The starting design was a 92-residue minibinder directed against an immunity protein 63 domain-containing protein from Nocardia.

Target sequence: MTFDPELVQLAVARWVDRLHRVAPCPAAHIPPMIAGDQGFLDFAEPFFRVTPERLSFEAWERDHPVMDKSAASPEELSFWIVEHLARQIALDTVHQYQPRPAGMDARRIWFPEWHRLVDAVDAEWGSRTLSQIDRILAEYPYADH

Starting binder sequence: MEELKKLLEKLKKLIKEYKEGKASADDLFDVSIEIKFLLRTEEGRKALKELEEEDEIYRHLRLFAKYFTEPPEESIIPGYISKEDFEKYFRE

Modelled complex:
């Protein structure tokens, strides 16, 4: 499959718009596109890259990649971006808006919100996020104090 | 700049205390999320660049904070970073 940067960007924008309808997404949180094989963002800020042969979701520290995943389709890339954005919105909720009882594990608040946001965009994607949450909790259960 | 440095030094102390069983994953999360939000600002990112010139540890502490709140793939450590990645970034 040959990837067209303009078509990929439109597909991503359409999916991001679905999330934005559920909860406003600050433009500064949206991973930008880099066309071609040159350039990167620092500070592990995520971005996506489109070449004719490869569609990737990347994050770099200086000139060293700390995330570099190849997507099979614009839809798979869009899932990663939406999941990332939904996570940022859920973390904002814990930090700014939702007081928690003393000693409560913050994940009790933001894990359900993360799942809710992704699920509202697409039910299959929401199921994947819930499975990830379940795997995390199986190994690291909620720990209130 | 002083705020970011204070938070990074606090995180460094909490990581040690966590290894010793004296601090919780919630303690690490709370400091990590504050660092993350400071670095969303241009002032915070500029402060980090200046701190990195002083000591590379500050960049590694910032990476810990990011991975503790949003791990890149898998996390087996409370706060979303794998034990392997934790050892890789903080073995010293």
């Amino acid at each position: 499959m040959t990837f067209d940067p303009e078509l990929v960007q439109l597909a991503v924008a359409r999916w991001v718009d679905r999330l934005h309808r559920v909860a406003p997404c600050p433009a500064a949180h949206i991973p930008p596109m880099i066309a071609g094989d040159q350039g990167f963002l620092d500070f592990a800020e995520p971005f996506f890259r489109v070449t004719p042969e490869r569609l990737s979701f990347e994050a770099w520290e200086r000139d060293h990649p700390v995330m570099d995943k190849s997507a099979a389709s614009p839809e798979e890339l869009s899932f990663w971006i939406v999941e990332h954005l939904a996570r940022q919105i859920a973390l904002d909720t814990v930090h700014q808006y939702q007081p928690r009882p003393a000693g409560m594990d913050a994940r009790r608040i933001w894990f359900p919100e993360w799942h809710r946001l992704v699920d509202a965009v697409d039910a299959e994607w929401g199921s994947r996020t819930l499975s990830q949450i379940d795997r995390i909790l199986a190994e690291y259960p909620y720990a209130d104090h | 700049m002083e705020e970011l440095k204070k938070l990074l030094e606090k995180l460094k102390k909490l990581i040690k205390e966590y290894k010793e069983g004296k601090a919780s994953a919630d303690d690490l999360f709370d400091v990590s999320i504050e660092i993350k939000f400071l670095l969303r600002t241009e002032e915070g990112r500029k402060a980090l660049k200046e701190l990195e010139e002083e000591d590379e540890i500050y960049r590694h502490l910032r990476l810990f904070a990011k991975y503790f709140t949003e791990p890149p793939e898998e996390s087996i450590i409370p706060g979303y970073i794998s034990k392997e990645d934790f050892e890789k970034y903080f073995r010293e």

The binder sat on the target mainly through two helices. Its second helix laid Phe29, Ile33 and Phe37 along the target helix bearing Leu91 and His95, with Asp30 and Arg40 forming salt bridges on either side. Its fourth helix met the target's Phe43, Ala44, Glu61 and Arg62. All structures were computed, and each mutation's effect was inferred from a model's assessment of the interface rather than measured. Every mutant was built on, and compared with, the baseline, the best design up to that point.

## Mutant 1: L63M and I77K

The binder's Leu63 packed against target Glu61, while its loop residue Ile77 grazed Tyr140. The variant looked like a better binder in the prediction and became the baseline. Met63 reached target Ala44 as well as Glu61, Lys77 brushed Val66, and the binder shifted, bringing its Pro71 against Trp110. Methionine's longer reach may have helped, but neither mutation was tested alone.

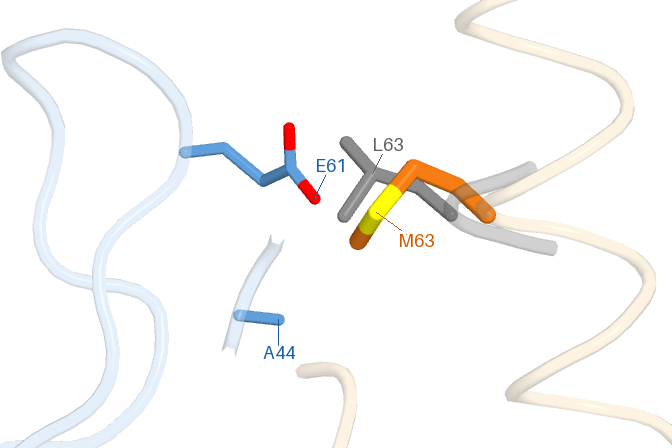
L63M beside target Ala44 and Glu61, with the old side chain gray, the new one orange and target residues blue. Throughout, dashed lines are the polar contacts of just the one model drawn; only those that persist from model to model count as bonds in the text.

## Mutant 2: E52D

Glu52, in the binder's third helix, formed a salt bridge with target Arg62. Predicted affinity fell sharply with E52D, and no reliable pose emerged. Aspartate keeps the charge but is one carbon shorter, so reach may have mattered.

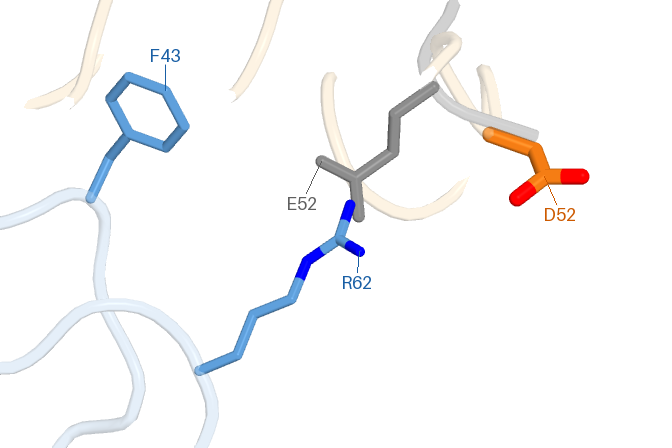
E52D with target Phe43 and Arg62.

## Mutant 3: D30E

Asp30, in the binder's second helix, paired with target Arg100. D30E weakened predicted binding. Glu30 kept the salt bridge, so the contacts did not explain the loss.

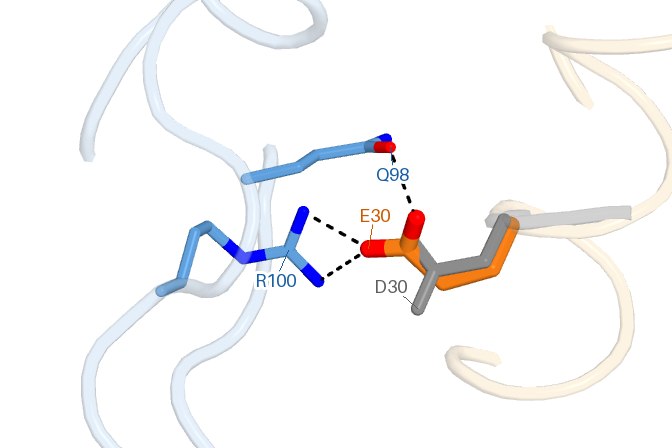
D30E with target Gln98 and Arg100.

## Mutant 4: R45V and K77Q

The binder's Arg45, in the third helix, and Lys77 only skimmed target Phe43 and Val66, respectively. In the model, the pair hurt binding. Val45 made no lasting contact, and Gln77 lay loosely near target Met104, Ala106 and His145. The binder moved and its Arg59 lost a salt bridge to Glu61, perhaps a cost of removing two positive charges, although their effects could not be separated.

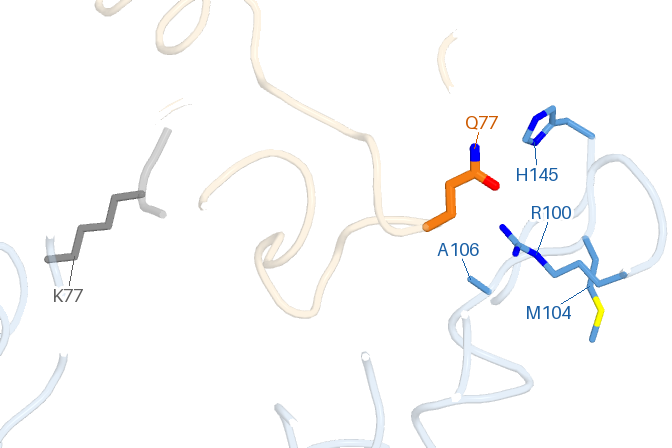
K77Q with target Arg100, Met104, Ala106 and His145, the old binder overlaid on the new pose.

## Mutant 5: F37E and R59Y

The binder's Phe37 rested on target Asp92 and His95. Its Arg59, in the fourth helix, formed salt bridges with Asp42 and Glu61 and packed against target Phe43 and the like-charged Arg62. The mutations left it a weaker predicted binder. Glu37 had no stable contact, and Tyr59 kept the packing but replaced the salt bridges with hydrogen bonds to target Asp42 and the Arg62 backbone. Lost aromatic packing, lost charge or both could have been responsible.

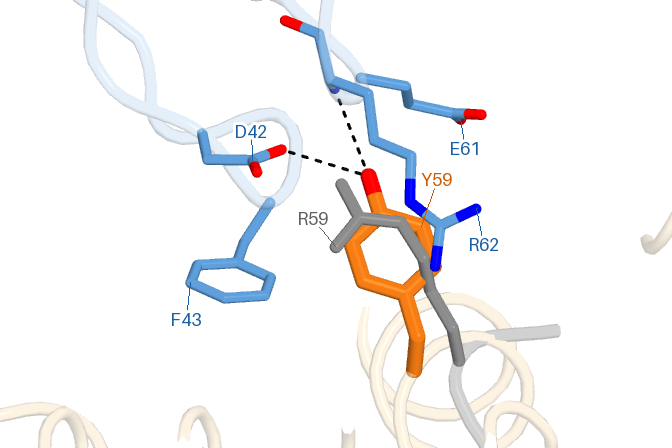
R59Y with target Asp42, Phe43, Glu61 and Arg62.

## Mutant 6: R59Y

Here the binder's Arg59, the partner of target Asp42 and Glu61, was replaced alone. The substitution reduced predicted affinity. In a shifted pose, Tyr59 packed only on target Arg62, suggesting that a neutral ring was a poor exchange for a cation between two carboxylates.

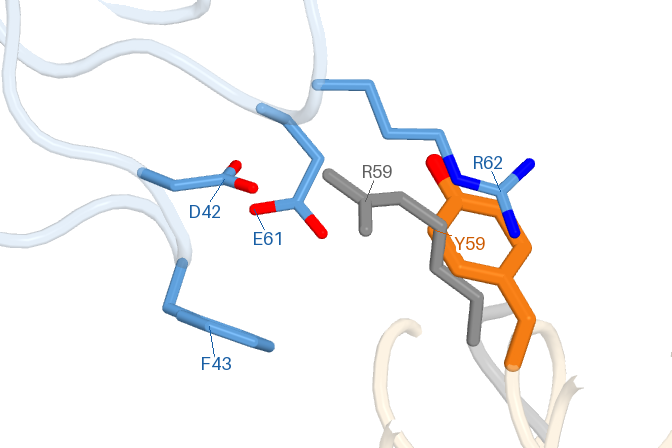
R59Y on its own, with target Asp42, Phe43, Glu61 and Arg62.

## Mutant 7: D26N

Asp26, in the binder's second helix, formed a salt bridge with target Arg100 but lay close to the similarly charged Asp105. The D26N variant looked like a better binder in the model and was carried forward. Asn26 hydrogen-bonded to the backbone of target Gly103 and Met104. An amide can donate hydrogen bonds and avoids charge repulsion, which apparently outweighed the lost salt bridge.

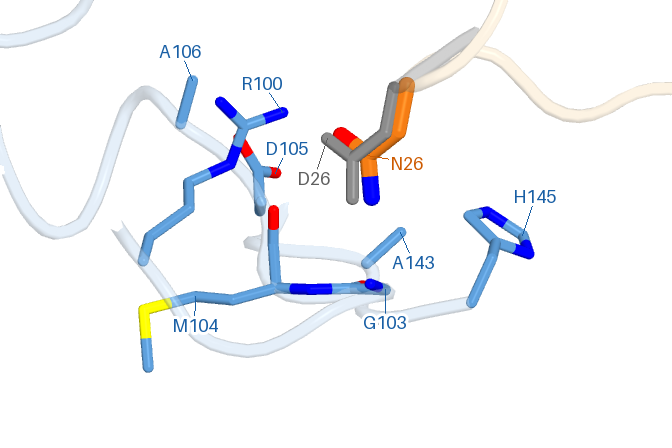
D26N with target Arg100, the Gly103 to Ala106 segment, Ala143 and His145.

## Mutant 8: F29N and K49D

The binder's Phe29 lay on target Leu91, Val94 and Ala106, and its third-helix Lys49 packed against Phe43. Computed affinity dropped steeply, and the binder could not be placed with confidence. A small polar residue would cover the hydrophobic patch poorly, and aspartate lacks lysine's long aliphatic stem, so either mutation could have contributed.

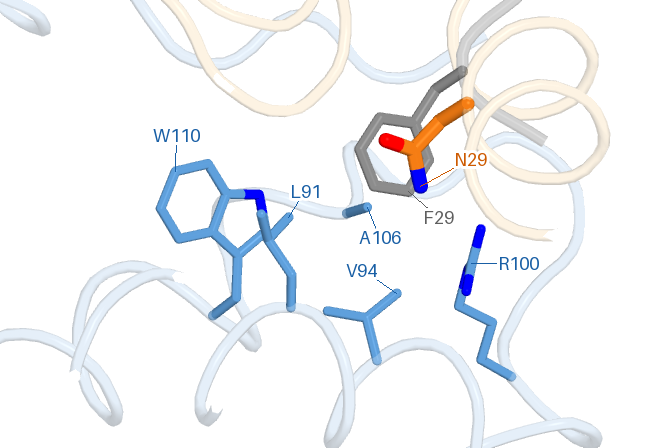
F29N with target Leu91, Val94, Arg100, Ala106 and Trp110.

## Mutant 9: T69L

Thr69, in the binder's fourth helix, made glancing contact with target Leu91 and Trp110. T69L had essentially no effect on predicted binding and was not kept. Leu69 packed on Leu91, but the binder's Phe37 left Asp92, so gains and losses may have cancelled.

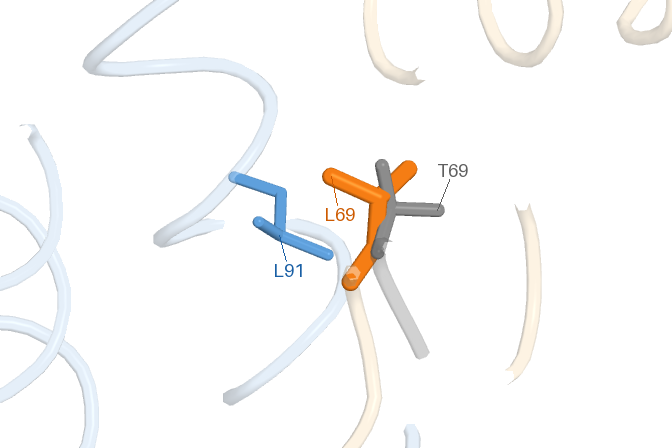
T69L with target Leu91.

## Mutant 10: F37L and R59Y

These mutations replaced the binder's Phe37, on target Asp92 and His95, and Arg59, paired with Asp42 and Glu61. When modelled, the combination hurt binding. Leu37 only brushed its neighbours, while Tyr59 hydrogen-bonded to Asp42 but could form no salt bridge. Because R59Y had been unfavorable alone, the cost of F37L remained uncertain.

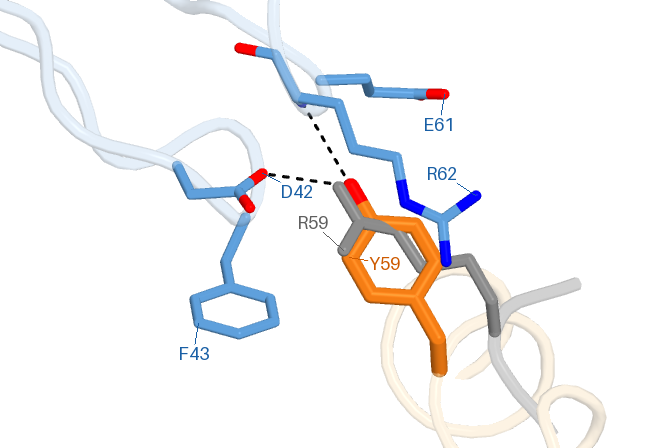
R59Y in the double mutant, with target Asp42, Phe43, Glu61 and Arg62.

## Mutant 11: P71K and I76L

In the current baseline, neither the binder's loop residue Pro71 nor its fifth-helix Ile76 touched the target consistently. The mutations left it a stronger predicted binder, and both entered the baseline. Lys71 made no lasting contact, but Leu76 packed on target Arg107 and Tyr140, and the shifted pose brought the binder's Phe29 against Trp110. Leucine may have extended the interface, or removing proline may have freed the backbone to settle differently.

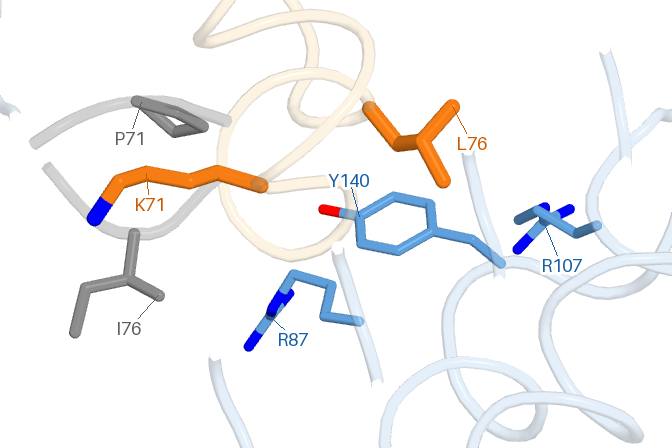
I76L and P71K with target Arg87, Arg107 and Tyr140, the old binder overlaid on the new pose.

## Mutant 12: S24H and M63Q

The binder's Ser24, in a loop, lay against target His145, and its Met63 now packed on Phe43 and Glu61. The substitutions reduced computed affinity. His24 added contact with Ala143, whereas Gln63 kept only Glu61. Polar glutamine plausibly suited the Phe43 ring less well, though an effect of His24 could not be excluded.

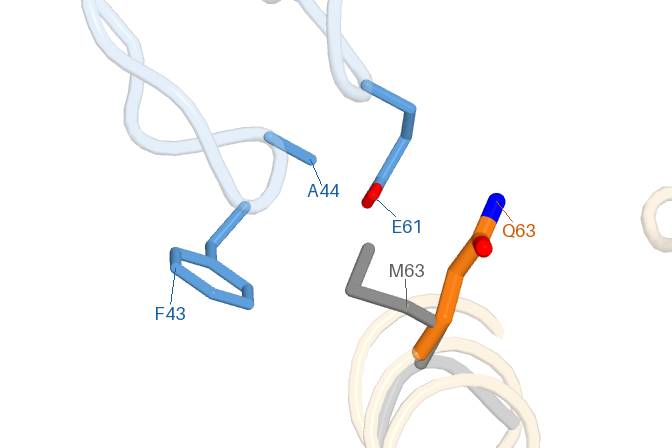
M63Q with target Phe43, Ala44 and Glu61.

## Mutant 13: N26D

The binder's Asn26 now hydrogen-bonded to the backbone of target Gly103 and Ala143. The N26D variant looked like a far worse binder in the prediction. Asp26 regained the Arg100 salt bridge but lost both hydrogen bonds, and the binder's Ser24 and Phe29 left His145 and Trp110. Together with mutant 7, this suggested that the site preferred a neutral hydrogen-bond donor to a carboxylate.

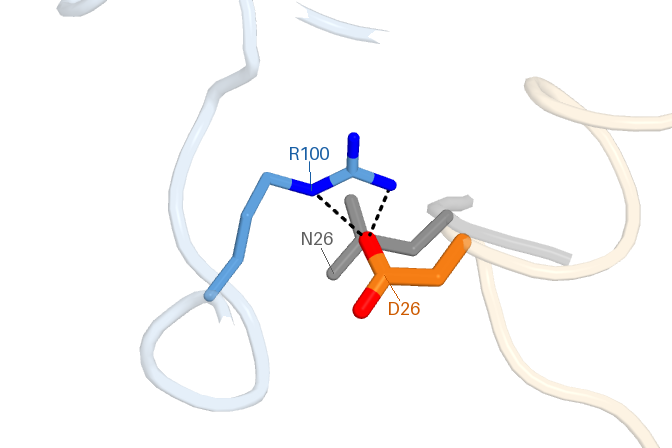
N26D with target Arg100, the old binder overlaid on the new pose.

## Mutant 14: E34D and E70D

Glu34, in the binder's second helix, hydrogen-bonded to target His95, and Glu70, in the fourth, grazed Arg87, Gln88 and Leu91. Predicted affinity fell for this variant. Asp34 kept the hydrogen bond, while Asp70 brushed only Gln88. Shorter reach may have cost some packing, but the contacts implicated neither mutation clearly.

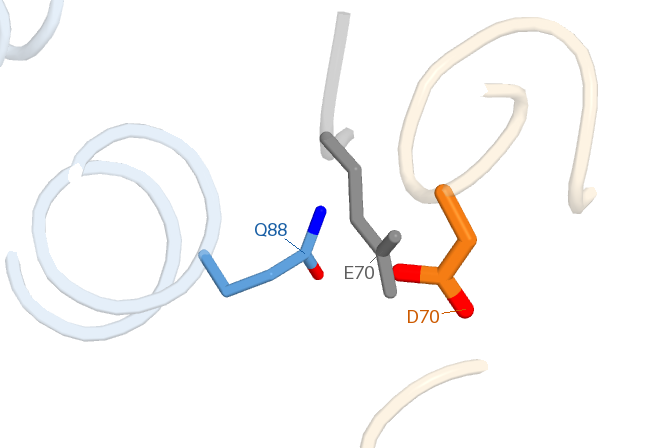
E70D with target Gln88, the old binder overlaid on the new pose.

## Mutant 15: R45K and I57S

Neither Arg45 nor the fourth-helix Ile57 of the binder held a persistent target contact. The pair weakened modelled binding, even though Lys45 gained packing on target Phe43 and a salt bridge with target Glu45. Ser57 remained out of contact, while the binder's Asn26 lost its bond to Ala143 and Met63 left Phe43. Losing the isoleucine might have loosened the binder's own fold, but this was not tested separately.

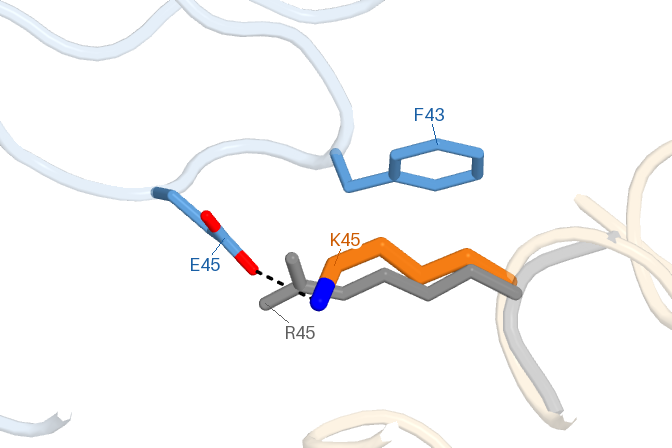
R45K with target Phe43 and Glu45, the old binder overlaid on the new pose.

## Mutant 16: I33L

Ile33, in the binder's second helix, packed on target Leu91. On evaluation, I33L was predicted to hurt binding. Leu33 touched Val94 and His95 as well as Leu91, but the binder's Arg40 no longer packed on Asp92. Side-chain shape may have mattered more than the breadth of contact.

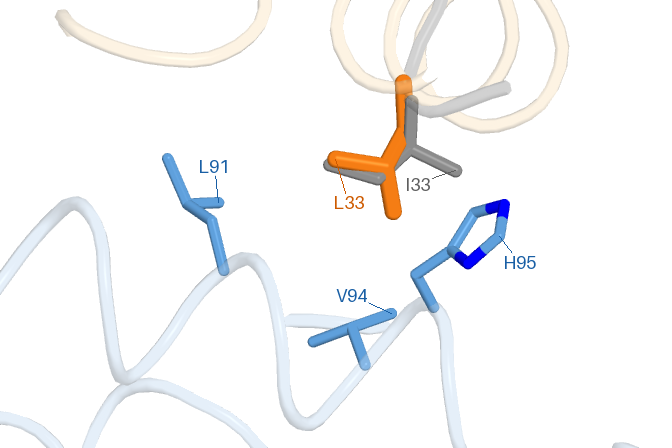
I33L with target Leu91, Val94 and His95.

## Mutant 17: Y67F

Tyr67, in the binder's fourth helix, packed on target Ala44 and Glu61 and hydrogen-bonded to the latter. Y67F left the design a weaker predicted binder. Phe67 lay against Ala44 and Val66 but lost Glu61, and the binder's Lys66 lost its salt bridge with target Glu45. The hydroxyl probably anchored the ring to Glu61.

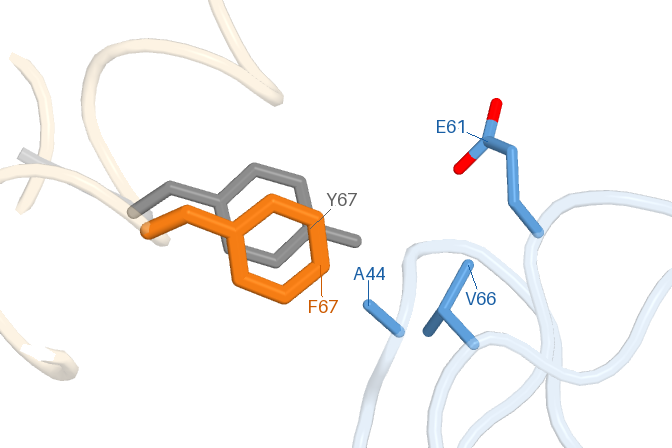
Y67F with target Ala44, Glu61 and Val66.

## The resulting design

The best design was mutant 11, carrying D26N, L63M, P71K, I76L and I77K. Its interface was modelled with confidence, and it was predicted to bind far better than the starting design.

Final binder sequence: MEELKKLLEKLKKLIKEYKEGKASANDLFDVSIEIKFLLRTEEGRKALKELEEEDEIYRHLRMFAKYFTEKPEESLKPGYISKEDFEKYFRE

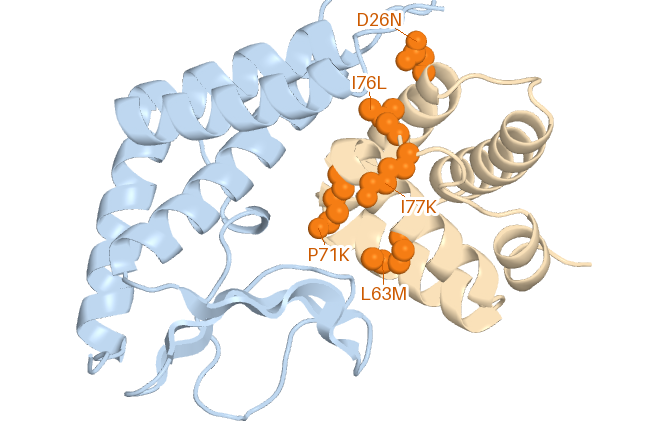
The final complex, with the target pale blue, the binder pale orange and side chains differing from the start as orange spheres.

Along the binder's second helix, the predictions favored a neutral amide at position 26, bonded to the target backbone, and hydrophobic side chains over target Leu91, His95, Ala106 and Trp110. Isoleucine was preferred to leucine at 33, and aspartate to glutamate at 30, facing Arg100. The case for phenylalanine at 29 and 37 rested on their packing and on double mutants.

Around target Asp42, Phe43 and Glu61, the predictions favored glutamate at binder position 52, a positively charged arginine at 59 and a tyrosine with its hydroxyl at 67. Methionine at 63 and leucine at 76, the latter against target Arg107 and Tyr140, appeared useful but were never isolated. The changes most clearly to be avoided were a negative charge at 26, a shorter acid at 52 and the combination of F29N with K49D. Even conservative swaps were often unfavorable, and an added contact did not by itself imply stronger predicted binding.